# A minibinder for a Pseudomonas peptidase A2 domain-containing protein

The target is a peptidase A2 domain-containing protein from Pseudomonas, and the starting design is a 70-residue minibinder with three helices and a C-terminal tail. Every structure and binding effect here is a computer prediction, not a measurement.

Target sequence: MSTKITPKGAPIHFLQEGERLSDTAERTPIIPVIRISILPALPASPNIAVPGTSPLEVTALIDTGAEGVYIDEDFAKRNGFLSEKTMTVYSAAATTTEPVYPALFELPESSSHYRQFAEFTSVPLRKNGRQYDAVLGMQLLSNGVLVMDFDSHTYRFEFTTQANK

Starting design: SSEADMKRLQKLLIEMGRKLKKVENASDEEQARVAKEALQEIADEMGPEKLPKNLQDAVNNLDKVLVKAQ

The binder sits mainly against a proline-rich target loop running from L42 to T53. Helix 1 lies along this loop and also reaches target L82 and E84, the latter through a salt bridge from binder R18. Side chains from all three helices gather around target P51. In the tail, binder V67, A69 and Q70 form backbone-to-backbone hydrogen bonds with target A49, N47 and R115, respectively.

Each variant is made from the best design so far and compared with it. Replacements always refer to the binder.

## The helices and the target loop

With N54Y, in helix 3, predicted binding is improved. The asparagine touched target G52 and hydrogen-bonded to its backbone. Tyrosine gives up that bond but lies against both G52 and T53, while binder R18 gains contact with target A44. Glycine leaves the backbone exposed, which may suit a flat ring. N54Y is carried forward.

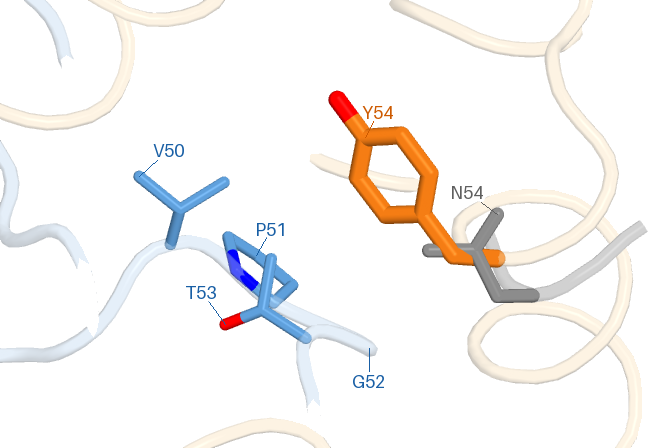
N54Y beside target V50, P51, G52 and T53, with the old side chain gray, the new one orange and target residues blue. Each close-up shows one of several predicted models, with close polar atoms joined by dashes; some don't hold up in repeat predictions, and the text doesn't count them.

L13Y, in helix 1, is predicted to be very harmful. Leucine bridged target V50 and L82. Tyrosine keeps L82 but leaves V50, touching P43 and S83 and hydrogen-bonding to the backbone of A41. The binder shifts, and its M16 loses target P51, suggesting that the ring cannot fit without displacing the helix.

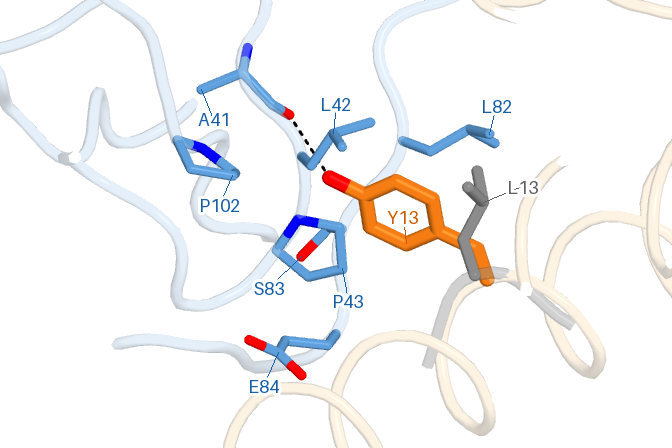
L13Y near target A41, P43, L82 and S83, with the old binder laid onto the new pose.

Computed binding goes down sharply with L39F + L66Y. In helix 2, phenylalanine meets target P51 more fully than the leucine, which only grazed it. In the tail, tyrosine stays against target I48. Binder L13 gains contact with P51 while binder A58 loses it. Crowding is possible, but these modest changes do not explain so large a drop.

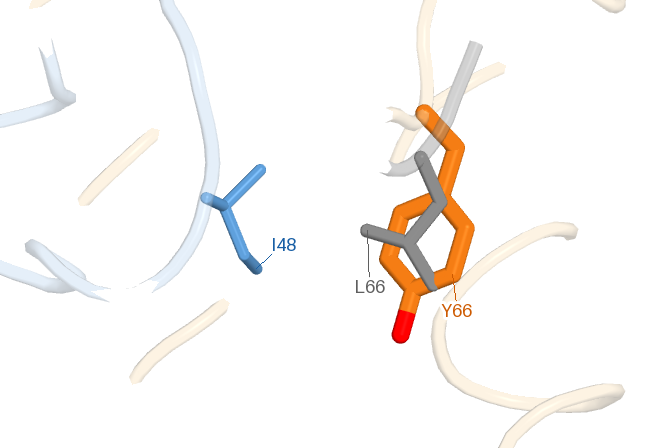
L66Y beside target I48.

Q10M + M16L + K21Y, all in helix 1, reduces predicted binding. Position 10 still touches target L82, position 16 adds target L42 to its P51 contact, and position 21 keeps its backbone hydrogen bond to target S45. Binder L55 loses P51, though the cost cannot be assigned to any one replacement.

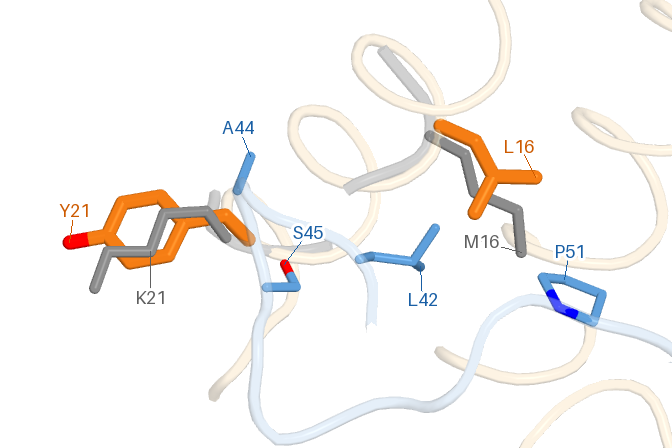
M16L and K21Y near target L42, A44, S45 and P51.

For G17A + K21E, predicted binding is greatly reduced, and the binder can no longer be placed reliably. Both original helix 1 residues hydrogen-bonded through their backbones to target S45. A methyl group at 17 might obstruct that close approach, or the charge reversal at 21 might be responsible.

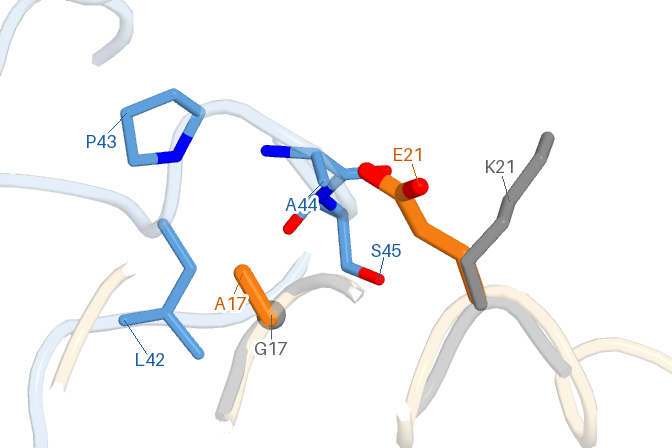
G17A and K21E near target L42, P43, A44 and S45, with the variant laid onto the earlier design's pose.

M16L alone leaves predicted binding essentially unchanged. Leucine touches target L42 where methionine touched P51, apparently an even trade of nonpolar contacts. The earlier triple replacement therefore probably suffered from Q10M, K21Y or the combination. M16 stays.

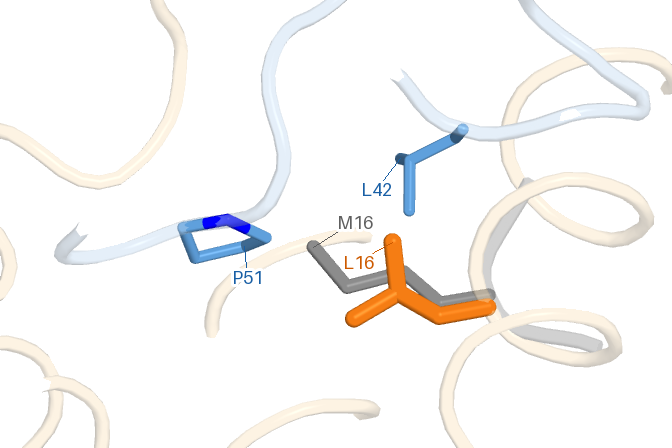
M16L beside target L42 and P51.

## The tail and the surroundings of target P51

L20Y + V65R + A69W is predicted to be strongly harmful. In helix 1, position 20 keeps its contact with target I48. In the tail, arginine loses the light contact that V65 made with target P51. A69 rested against target N47, Q116 and F117, whereas tryptophan reaches target L39, L104, E106 and R115, keeping the backbone bond to N47. Binder L13 loses target V50 and binder A58 loses P51, so the added bulk may unsettle the wider interface.

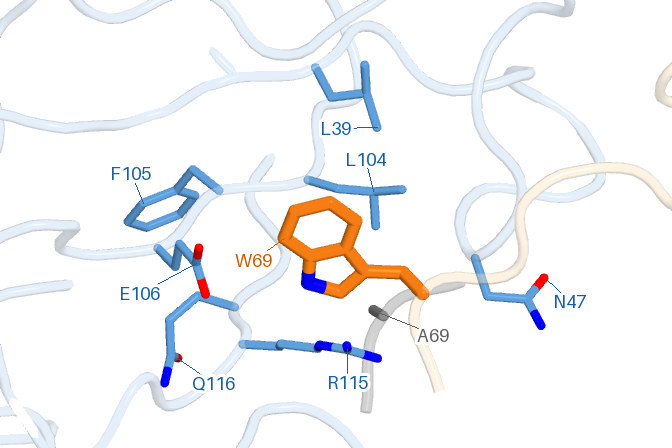
A69W among target L39, N47, L104, E106 and R115.

Computed binding goes down with L55R, in helix 3. Leucine lay against the ring of target P51, while arginine hydrogen-bonds to its backbone. Binder R18 also loses target A44, and binder K68 loses its backbone bond to target R115. The new polar contact seems a poor substitute for a nonpolar fit.

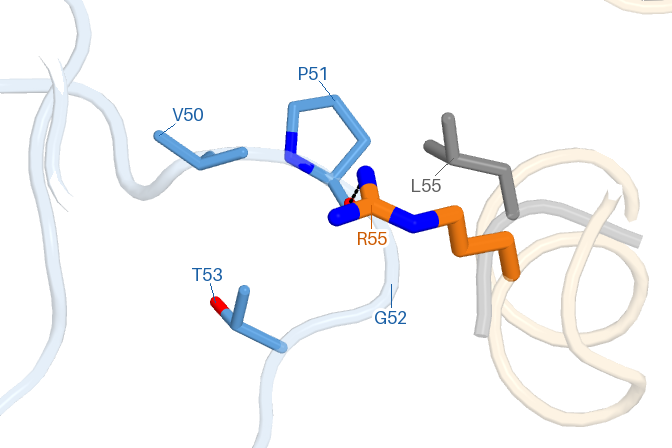
L55R beside target V50, P51, G52 and T53.

L55F also reduces predicted binding. Phenylalanine only brushes target P51, and binder L66 loses target I48. Since both a charged and an aromatic side chain fare worse, leucine's shape probably matters as well as its hydrophobicity.

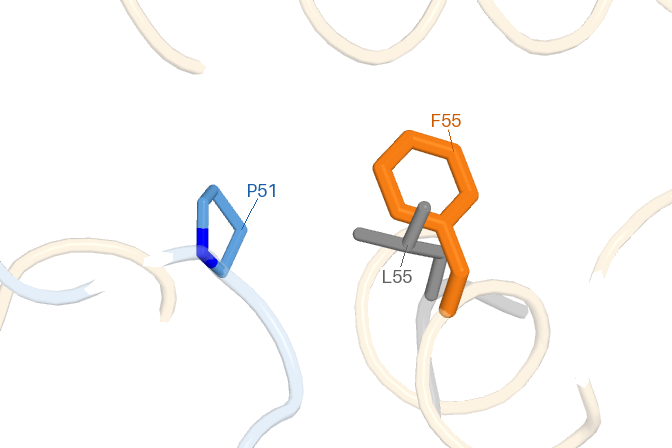
L55F beside target P51.

K7A + Q10R + P48M is predicted to be harmless but brings no clear gain, and it is not kept. Binder positions 7, in helix 1, and 48, in a connecting loop, have no lasting target contact before or after. Arginine at 10 touches target L82 as glutamine did, plausibly through the carbon portion of its side chain.

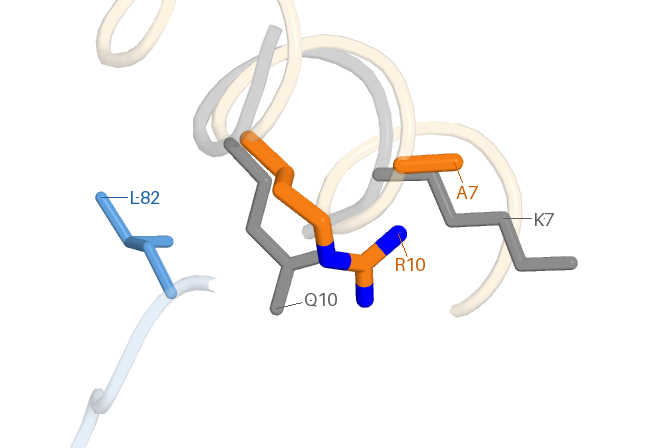
Q10R and K7A, with target L82.

With V65I, computed binding falls steeply. Both side chains only skim target P51, and the one contact lost is between binder R18 and target A44. The contacts do not explain why a single extra carbon in the tail costs so much.

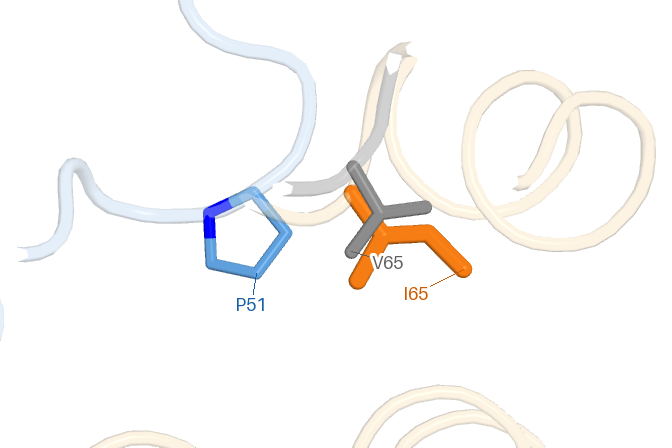
V65I beside target P51.

## Outlying positions and the anchoring contacts

K7A + A32K + Q40M improves predicted binding. None of these positions, in helices 1 and 2, holds a steady target contact before or after, although binder Y54 now also reaches target V50. The effect may be indirect, through helix stability or charge, and no single replacement can be credited. All three are carried forward.

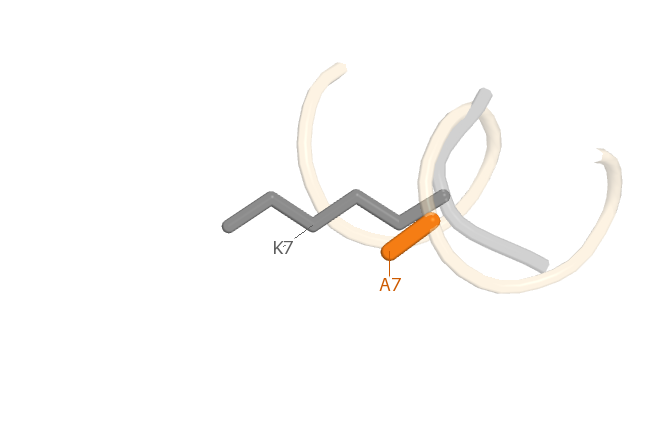
K7A, with no target residue close enough to be drawn.

Predicted binding is greatly reduced by K36E + V65I + L66E, and no dependable bound arrangement emerges. K36, in helix 2, made no lasting target contact, while V65 and L66 lay against target P51 and I48. V65I was already very harmful alone in the previous background, and a carboxylate beside nonpolar I48 could add to the damage.

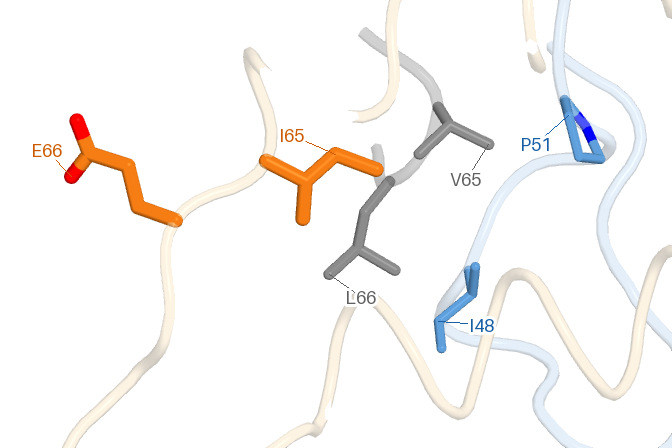
V65I and L66E near target I48 and P51, with the variant laid onto the earlier design's pose.

S1P + Q70N leaves predicted binding about the same. Position 1 stays clear of the target. At the end of the tail, asparagine keeps the backbone pairing with target R115, adds a side-chain hydrogen bond to that backbone and touches Y114 and R115. The bond from the binder's backbone to target Q162 is lost, perhaps offsetting those gains. The pair is not kept.

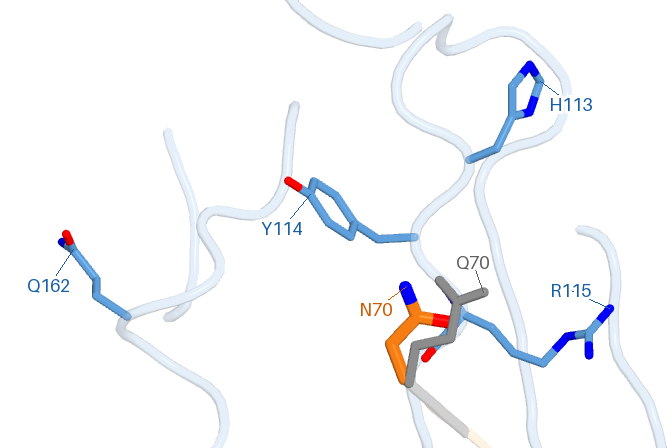
Q70N near target H113, Y114, R115 and Q162.

Computed binding goes up with E49D + Q70N. Binder position 49, in a connecting loop, has no steady target contact in either form. N70 again rests against target Y114 and R115, keeping the backbone pairing and losing Q162, while binder Y54 loses target V50. Because Q70N brought no gain alongside S1P, E49D may contribute, but neither is tested alone and the contacts leave the gain unexplained. Both are carried forward.

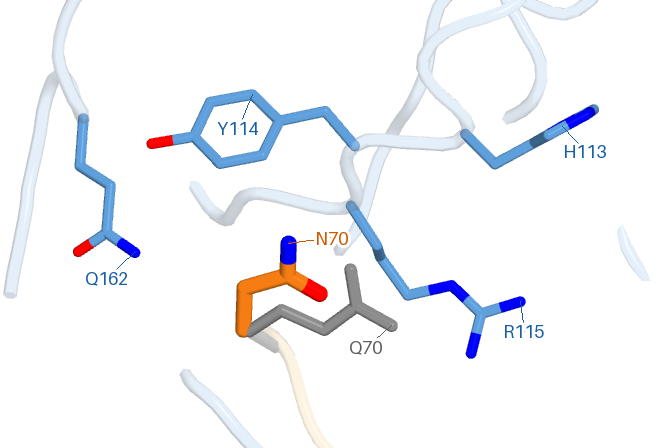
Q70N, in the variant with E49D, near target H113, Y114, R115 and Q162.

L13Q + I14F + A69L is predicted to be very harmful. In helix 1, glutamine keeps target L82 but loses V50, and phenylalanine leaves target P43 for L82, S83 and E84. In the tail, leucine keeps target N47 but trades Q116 and F117 for target L39, I48, A49 and L104. The binder shifts, and despite new contacts from its L20 and E24, its G17 loses the bond to target S45. As with L13Y, losing leucine at 13 accompanies a displaced binder, though any of the three could contribute.

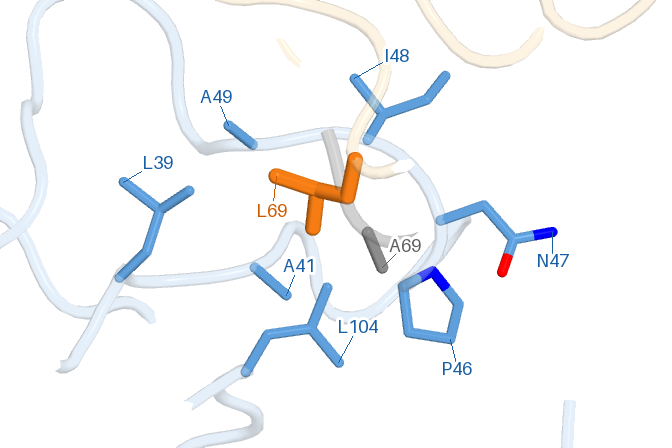
A69L among target L39, N47, I48, A49 and L104, with the old binder laid onto the new pose.

With A69Y, predicted binding is reduced. Tyrosine keeps the backbone bond to target N47 but, like tryptophan, reaches target L39, L104 and R115 instead of Q116 and F117. Binder K68 gains target I48, while binder L13, R18 and V67 stop resting against target V50, A44 and A49, respectively. A large side chain here seems to disturb the fit along the loop.

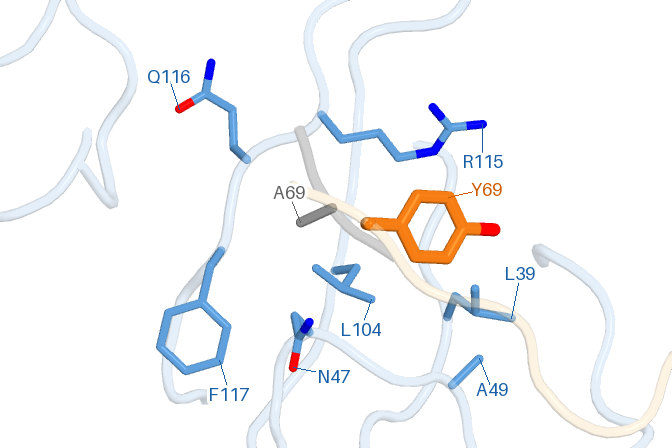
A69Y among target L39, N47, L104, R115, Q116 and F117.

## The resulting design

The best design overall carries K7A + A32K + Q40M + E49D + N54Y + Q70N. Its predicted binding is greatly improved over the start, and its interface is modelled with confidence.

Final design: SSEADMARLQKLLIEMGRKLKKVENASDEEQKRVAKEALMEIADEMGPDKLPKYLQDAVNNLDKVLVKAN

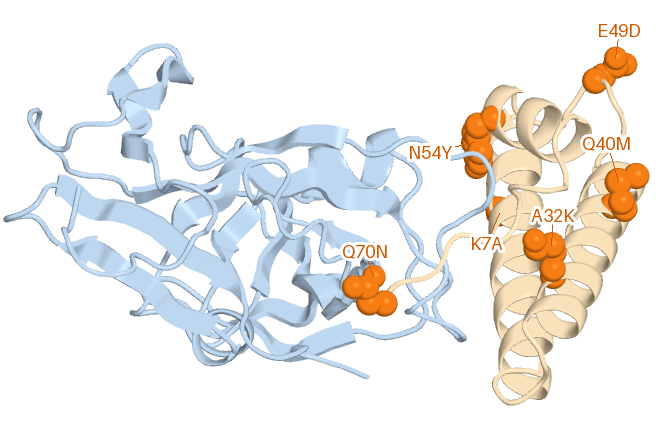
The whole final complex, with the target pale blue, the binder pale orange and side chains that differ from the start as orange spheres.

## What this target wants

The predictions favor a close, largely nonpolar fit around the target loop. Binder L13 bridges target V50 and L82, binder L20 and L66 cover target I48, and binder M16, L55, A58 and V65 surround target P51. Aliphatic side chains of the original size suit these places, with leucine also tolerated at 16. An aromatic ring is favored at 54, over target G52 and T53.

The favored designs also keep their polar anchors: binder G17 and K21 with target S45, binder R18 with target E84, and the backbone of tail positions 67, 69 and 70 with target A49, N47 and R115. Position 69 does best as a small alanine, while 70 accepts glutamine or asparagine.

The single replacements argue against tyrosine at 13 or 69, arginine or phenylalanine at 55, and even isoleucine at 65. With less certainty, the combinations argue against changing G17 and K21 together or placing a charge at 65 or 66. Positions away from the interface are worth varying, but extra contacts that come at the expense of the fit along the loop tend to lower predicted binding.